Fitting a nanobody to a mixed polar and hydrophobic surface

A surface that mixes charged and oily groups poses a chemical problem: a binder has to cover the oily parts without stripping water from charges it cannot pair. The site considered here, on the UPF0250 protein ARC20_12180, is such a surface. A helix carrying both acidic and basic side chains lies beside a strand with exposed hydrophobic ones, and polar loops surround them.

The target sequence is: MEIKSDNPDHGFQFPGTFELSAMGTADKGLETELPRLLTDSGVEVLEERISWRHSSNGKYVSVRIGFRAESREQYDAAHAALRDHPEVKWTL

The starting nanobody sequence is: EVQLVESGGGLVQPGRSLTLSCAASGFTLGINQPGWYRQAPGKQRELVAAIIGRIPLIADSVKGRFTISRDNAKNSIYLQMNSLRPEDTALYYCAAYDKIEGKQYWGQGTQVTVSS

Backbone model:
Amino acid sequence: MEIKSDNPDHGFQFPGTFELSAMGTADKGLETELPRLLTDSGVEVLEERISWRHSSNGKYVSVRIGFRAESREQYDAAHAALRDHPEVKWTL
Amino acid sequence: EVQLVESGGGLVQPGRSLTLSCAASGFTLGINQPGWYRQAPGKQRELVAAIIGRIPLIADSVKGRFTISRDNAKNSIYLQMNSLRPEDTALYYCAAYDKIEGKQYWGQGTQVTVSS
């Protein structure tokens, strides 16, 4: 008989405050669209923890978003929303 | 066809105020991510302020001086710019992200010049 772990969170503590970053193409509205995607995914985006920076050559923008998540499922949905955006090159 | 039309730019002295307006047609600003960007000579175009759902975002460089607002009945957004400084001199663009098209739309821009 196999005993399975009933804590799939792997060290994350929920509810909690987290941060995700995404980098993508500049001038595509990522500064506004990526926070909206997180809100739509069900997490509580913290407006005071949204920031953006352009790359030195201006081609890319990095958007950093702080948020609260109630579960690993909410966190994973938020991360997937950023990762799957066509203009996003990296997530962290 | 989507159009964003800015107005309200001009030449003003430091310390004065201006209000920029942006009227949209061809889509509804209230369900898209509308905002204001600016581009100074020799610099990248940067987000100044935006409204995302019910969340206003204001760039740190203008926090406390600029306010964004929206009038859904007029399908318009506004940028109230107080305590203007020479470094606020830029071409100001209205922008909106259309989530259905996956596309950022831009107006033609309105010039703000802050100088003695």

Every structure and effect described here is computed by a model, not measured. Residues are numbered sequentially along each chain, without an antibody numbering scheme.

In the starting complex, the binder's Gln33 in CDR1 and Ile52 in CDR2 rest on the target helix around Thr32 and Arg36. Binder Leu47 and Leu57 meet the strand at target Trp52 and Ile50. From CDR3, Tyr97 lies against target Lys28, Gly29 and Glu33, while framework Arg45 forms a salt bridge with target Asp27. Each variant is compared with its parent, the best design so far, and its mutations are carried forward only if it improves on that parent.

Q33E is predicted to be strongly deleterious. The parent's Gln33 touches target Thr32 and Arg36 and hydrogen bonds to target Glu33, whereas the variant has no reliable placement. Glutamate keeps the shape of glutamine but cannot donate that bond, and it probably sets one negative charge against another.

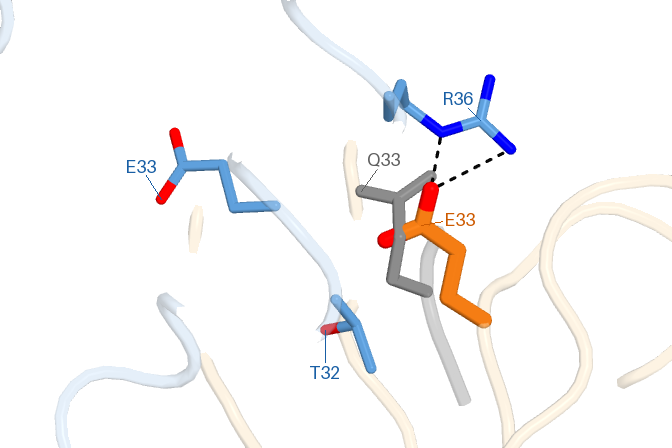
Q33E beside target Thr32, Glu33 and Arg36, with the old side chain in gray, the new one in orange and target residues in blue. Throughout, dashed lines are the polar contacts of just the one model drawn; a bond that most other predictions lack is treated as absent in the text.

The pair L57M+K99A is predicted to be beneficial. Binder Met57 keeps leucine's contact with target Ile50 and also reaches Trp52, as suits a flexible hydrophobic chain. Binder Lys99 sits close to the like charge of target Arg36, and alanine removes that charge while only grazing the helix. Either change could explain the gain, which comes despite a lost hydrogen bond from binder Gln44 to the backbone of target Ser55. This variant becomes the parent.

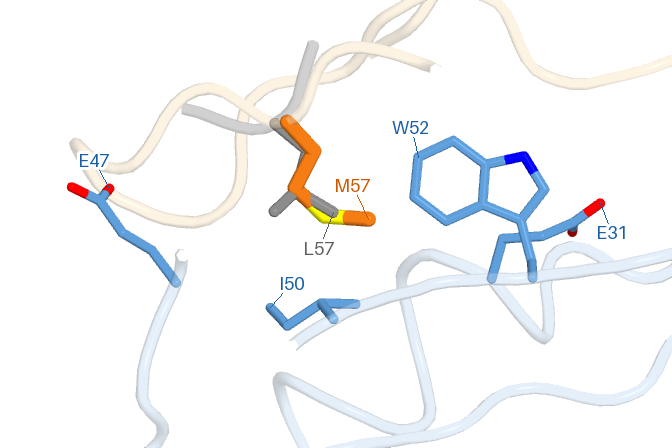
L57M among target Glu31, Glu47, Ile50 and Trp52.

For Q33Y, the prediction is strongly deleterious. No dependable pose remains to replace glutamine's contacts with target Thr32, Glu33 and Arg36. Tyrosine can donate a hydrogen bond, but its rigid ring may be too large for this spot on the helix.

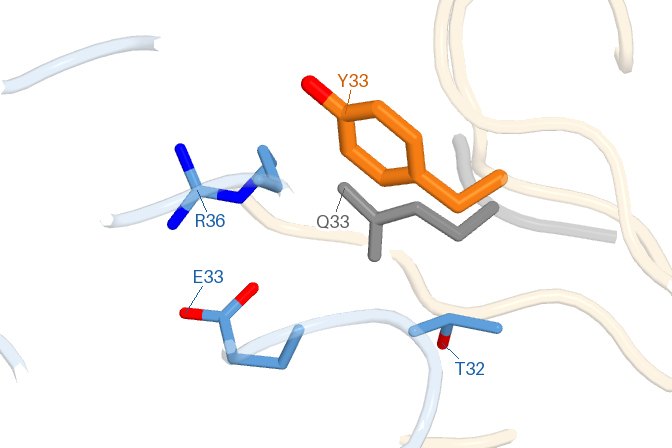
Q33Y near target Thr32, Glu33 and Arg36.

Combining I58F+Q104Y has a large deleterious effect in the model. Binder Gln104 lies against target Lys28 and Gly29, but Tyr104 only brushes Gly29, and Phe58 stays at the margin of the strand much as isoleucine does. Binder Gln33 also loses target Thr32, and binder Tyr37 loses target Glu31. The added bulk seems to disturb the wider fit, though neither ring can be singled out.

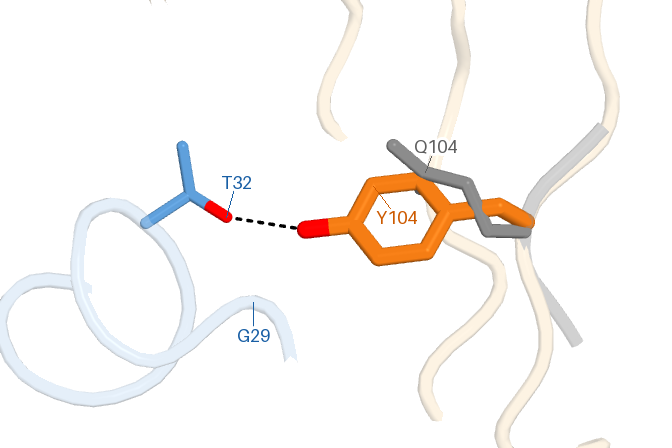
Q104Y near target Gly29 and Thr32, with the old binder laid onto the new pose.

M57V+A59R is expected to be severely deleterious. In the parent, Met57 covers target Ile50 and Trp52 and Ala59 just reaches Trp52; the variant cannot be placed with confidence. Valine may be too short to span the patch, arginine may be too bulky and polar beside it, or both.

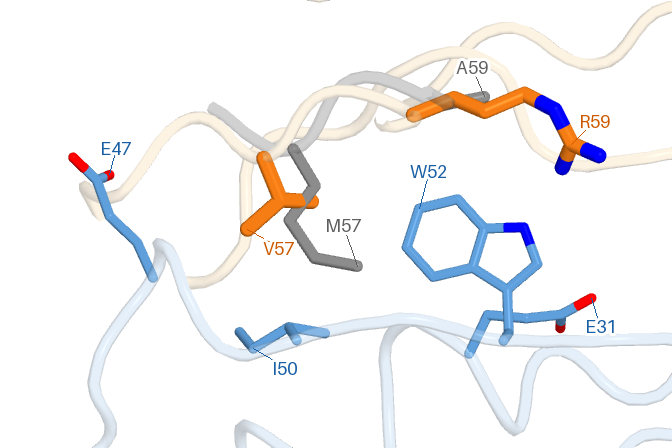
M57V+A59R with target Glu31, Glu47, Ile50 and Trp52.

With I55E+I58T, the predicted effect is strongly deleterious. The parent's Ile55 rests on target Glu47 and its Ile58 skims target Trp52, while the variant's pose is uncertain. A new carboxylate next to Glu47 is a plausible cause, although the pair does not isolate it.

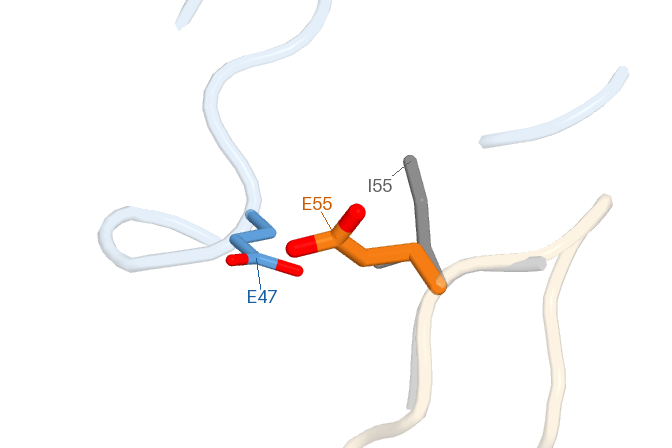
I55E beside target Glu47, with the variant laid onto the parent's pose.

M57W is predicted to be highly deleterious. Methionine's fit against target Ile50 and Trp52 gives way to a poorly defined complex. Hydrophobicity alone therefore seems insufficient here: a slender chain can bend around neighbors that a broad, rigid indole may collide with.

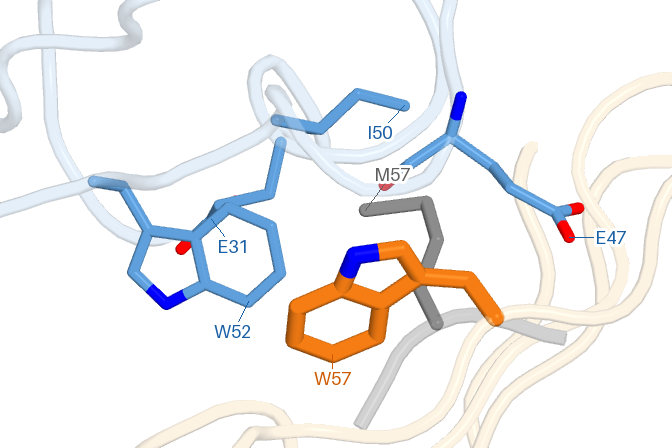
M57W among target Glu31, Glu47, Ile50 and Trp52.

The model finds I52D+E101T strongly deleterious. Binder Ile52 sits on target Thr32, Pro35 and Arg36, whereas binder Glu101 has no lasting contact with the target. The variant yields no trustworthy pose, and suspicion falls mainly on position 52, where a charge replaces nonpolar packing.

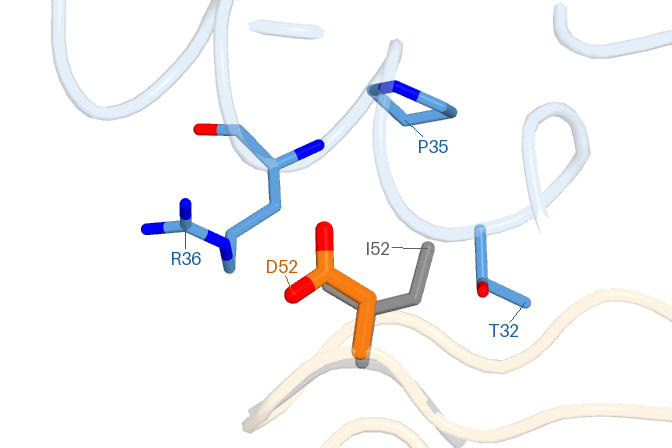
I52D near target Thr32, Pro35 and Arg36, with the variant laid onto the parent's pose.

I55V+I58Y is predicted to be deleterious. Binder Val55 still rests on target Glu47, and Tyr58, like isoleucine, hardly meets target Trp52. Binder Gln44 even regains its hydrogen bond to the backbone of target Ser55, so the contacts do not explain the decline.

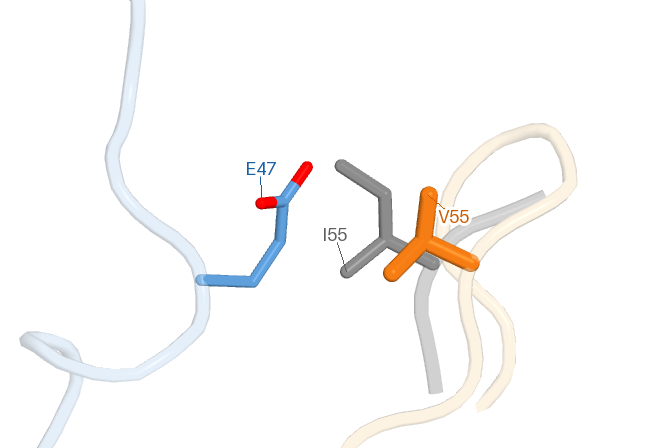
I55V, from the paired variant, beside target Glu47.

On its own, I55V is deleterious in the prediction. Both side chains contact target Glu47, so the difference may lie in the extra surface that isoleucine's additional carbon covers. Valine thus carries a cost without any change at binder position 58.

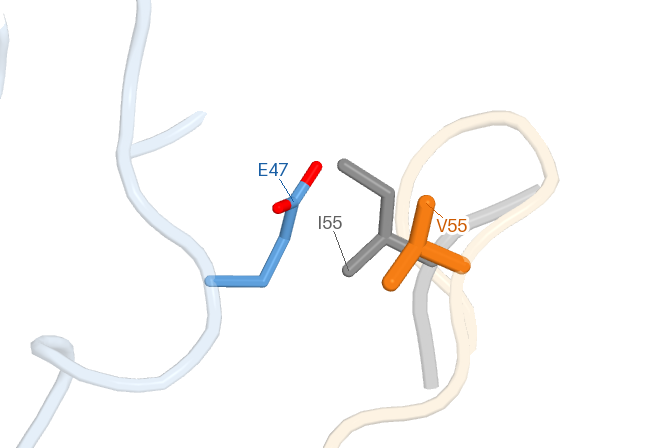
I55V alone beside target Glu47.

Q33N+I58T has a beneficial predicted effect. The shorter binder Asn33 keeps the contact with target Thr32 and the hydrogen bond to target Glu33, but no longer leans on Arg36. Binder Thr58, like isoleucine, only skims target Trp52. Elsewhere, binder Tyr37 loses target Glu31 and binder Tyr97 loses target Lys28, so added contacts do not explain the gain. A compact amide may fit the helix better, or threonine may suit the interface edge. Both mutations pass into the new parent.

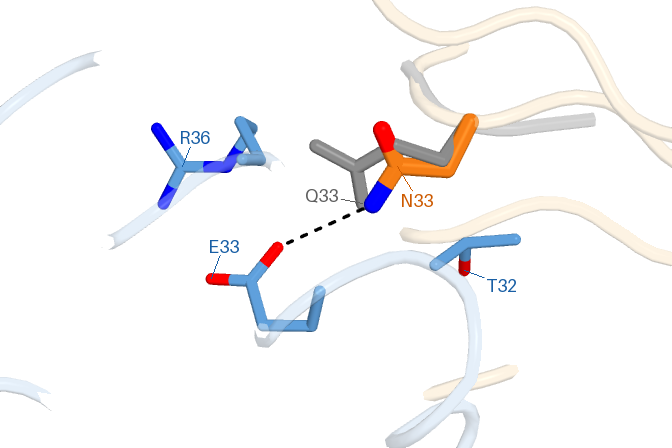
Q33N with target Thr32, Glu33 and Arg36.

I52L+Y97R comes out as strongly deleterious in the model. The parent's Ile52 covers target Thr32, Pro35 and Arg36, and its Tyr97 lies on target Glu33; the variant has no convincing arrangement. Arginine might look like a partner for Glu33, but it gives up the aromatic ring near target Lys28, while leucine moves a branch point against the helix. Either could be responsible.

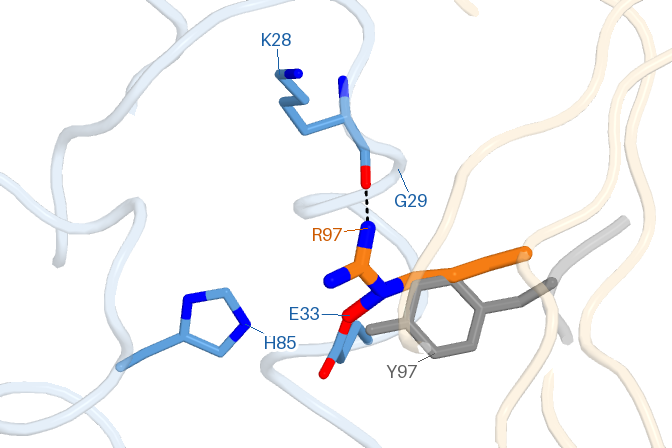
Y97R among target Lys28, Gly29, Glu33 and His85.

For N33T+I52D, a large deleterious effect is predicted. Both parent residues touch target Thr32, with Asn33 also bonding to target Glu33, and changing them together leaves the pose unresolved. Because the aspartate also appears in an earlier deleterious pair, this says little about threonine itself.

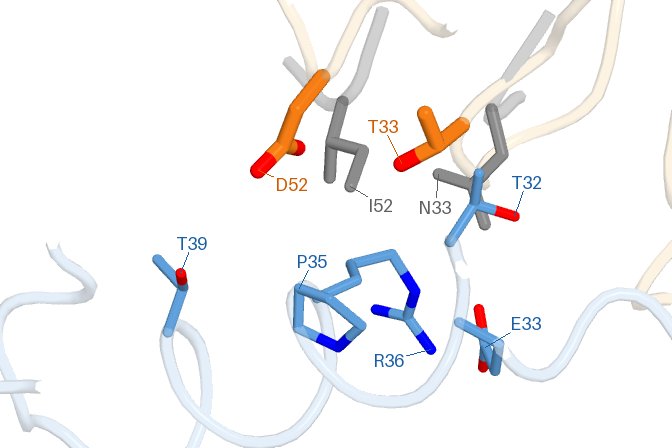
N33T+I52D near target Thr32, Glu33, Pro35, Arg36 and Thr39, with the variant laid onto the parent's pose.

P56R is predicted to be beneficial. Binder Pro56 scarcely reaches target Glu47, whereas Arg56 makes a backbone hydrogen bond with it. Neighboring Met57 now extends to target Thr32 and Pro35, and binder Tyr97 recovers target Lys28. Proline restricts the backbone and lacks an amide hydrogen, so replacing it may let CDR2 settle closer. Positive charge near Glu47 could also help, although no salt bridge appears. The parent now includes Arg56.

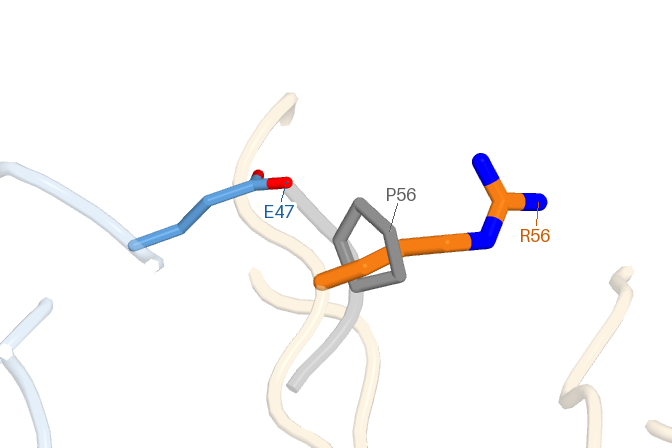
P56R beside target Glu47.

The computed effect of N33D is strongly deleterious. Binder Asp33 forms a salt bridge with target Arg36 in place of asparagine's contacts with target Thr32 and Glu33. Binder Ala59 and Lys63 gain contacts on the strand, but Arg45 loses target Asp27 and His54, and Leu47 loses target Glu31. Repulsion from target Glu33 probably unsettles the interface, as suspected for Q33E. A new salt bridge need not repay what is lost around it.

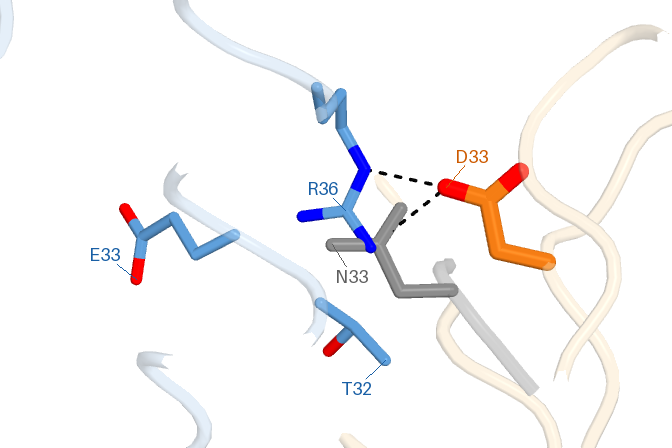
N33D with target Thr32, Glu33 and Arg36.

A50G+R56K is predicted to be roughly neutral. Binder position 50 only grazes target Thr32 as either alanine or glycine. Lys56 lacks arginine's backbone bond with target Glu47, and binder Tyr97 loses its contact with target Lys28 and its hydrogen bond to His85. These interactions may be dispensable, or offset in a way the contacts do not show. The parent is retained.

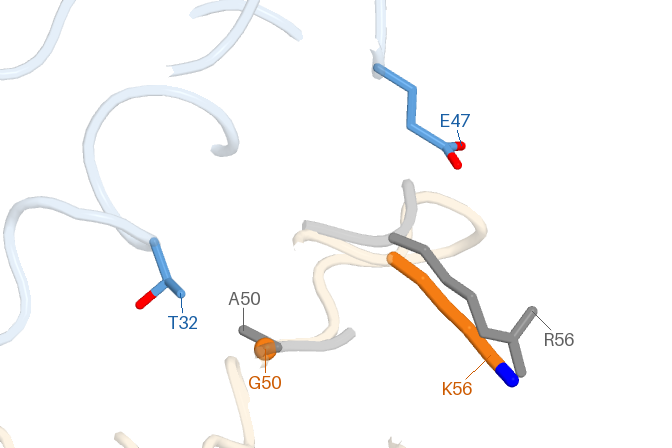
A50G+R56K near target Thr32 and Glu47.

A50P+Y97T is expected to be severely deleterious. The parent's Ala50 is barely in reach of target Thr32, but its Tyr97 spans target Lys28, Gly29 and Glu33 and bonds to His85. The model cannot settle on a complex for the variant. Threonine is probably too small to replace the ring, and proline may separately distort the binder's backbone.

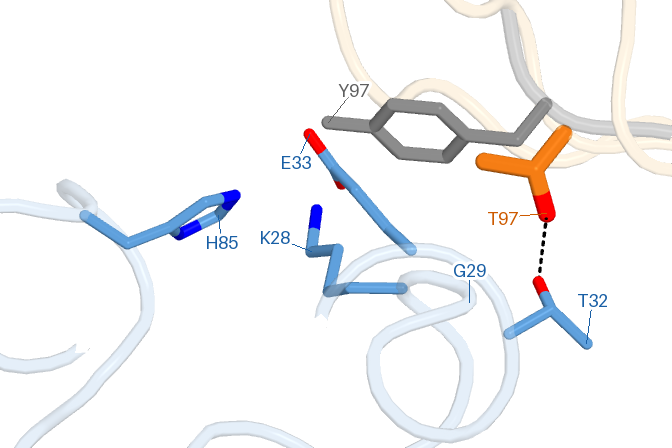
Y97T among target Lys28, Gly29, Thr32, Glu33 and His85.

Taken alone, I52D is predicted to be strongly deleterious. With isoleucine's packing on target Thr32, Pro35 and Arg36 removed, no credible pose emerges. This mutation could therefore account for both earlier pairs containing it. Despite the nearby arginine, this face of the helix appears to call for a nonpolar partner.

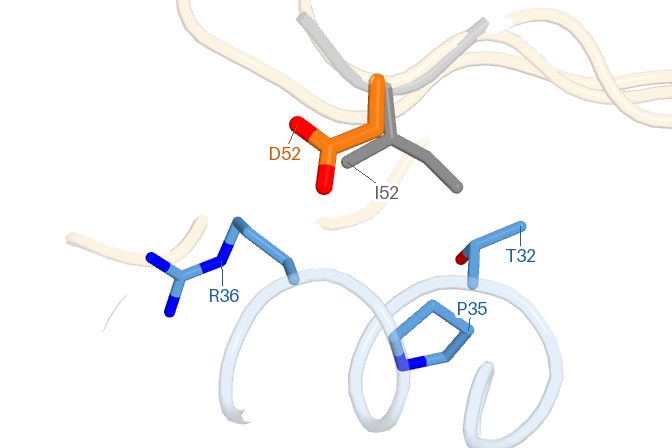
I52D alone near target Thr32, Pro35 and Arg36, with the variant laid onto the parent's pose.

M57G+Y97N has a strongly deleterious predicted effect. Binder Met57 bridges the helix and strand, whereas Gly57 only brushes target Ile50 and Trp52, and Asn97 holds none of tyrosine's contacts. The binder shifts: its Asn33 bonds to target Arg36 instead of Glu33, its Arg56 forms a salt bridge with target Glu47, and its Arg45 leaves target Asp27 and His54. The new polar pairings apparently cannot make up for losing both packing side chains.

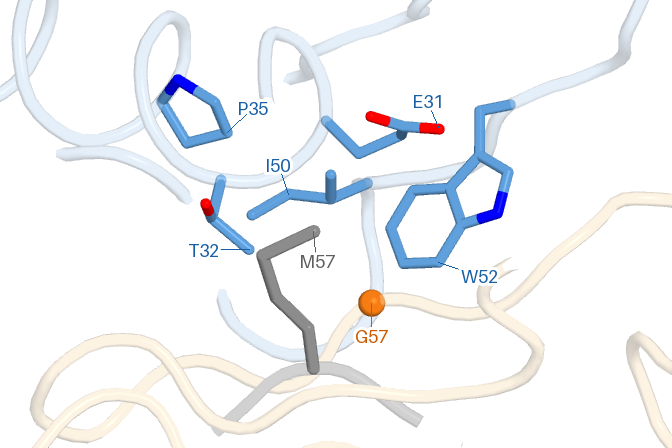
M57G among target Glu31, Thr32, Pro35, Ile50 and Trp52.

The best design overall carries Q33N+P56R+L57M+I58T+K99A. It is predicted to be far better than the start, and its interface is modelled with confidence.

Its sequence is: EVQLVESGGGLVQPGRSLTLSCAASGFTLGINNPGWYRQAPGKQRELVAAIIGRIRMTADSVKGRFTISRDNAKNSIYLQMNSLRPEDTALYYCAAYDAIEGKQYWGQGTQVTVSS

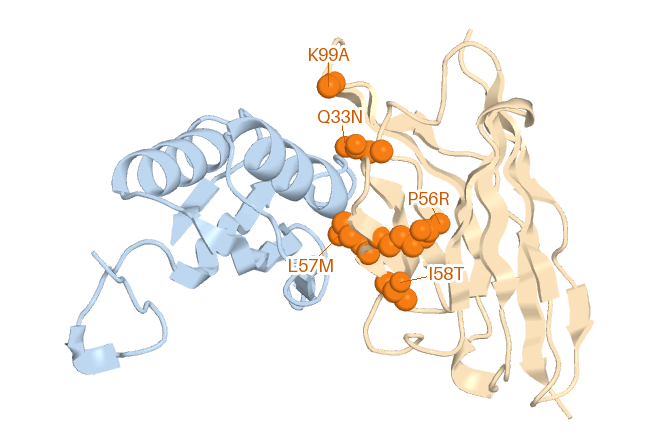
The whole final complex, with the target in pale blue, the binder in pale orange and the side chains that differ from the start as orange spheres.

Against this target, the predictions favor closely fitted nonpolar side chains in CDR2. Binder Ile52 covers the helix at target Thr32, Pro35 and Arg36, and a flexible Met57 links that helix to target Ile50 and Trp52. At binder position 55, isoleucine is preferred to valine. Position 56 does better with arginine than proline, and lysine appears tolerated, at least alongside Gly50. Position 33 favors a neutral amide that can donate a hydrogen bond to target Glu33. Binder Thr58 and Ala99 suit the margins, though each is supported only as part of a pair.

Around these, the favored design keeps Tyr97 and Gln104 on the target loop at Lys28 and Gly29, although their replacements are seen only alongside other mutations. Its framework Arg45 and Trp106 meet target Asp27, and its Leu47 meets target Trp52, contacts whose importance is not tested directly. The predictions argue against acids at binder positions 33 and 52, and probably 55, against large rings at 33 and 57, and against giving up established packing or hydrogen bonds for a nearby salt bridge.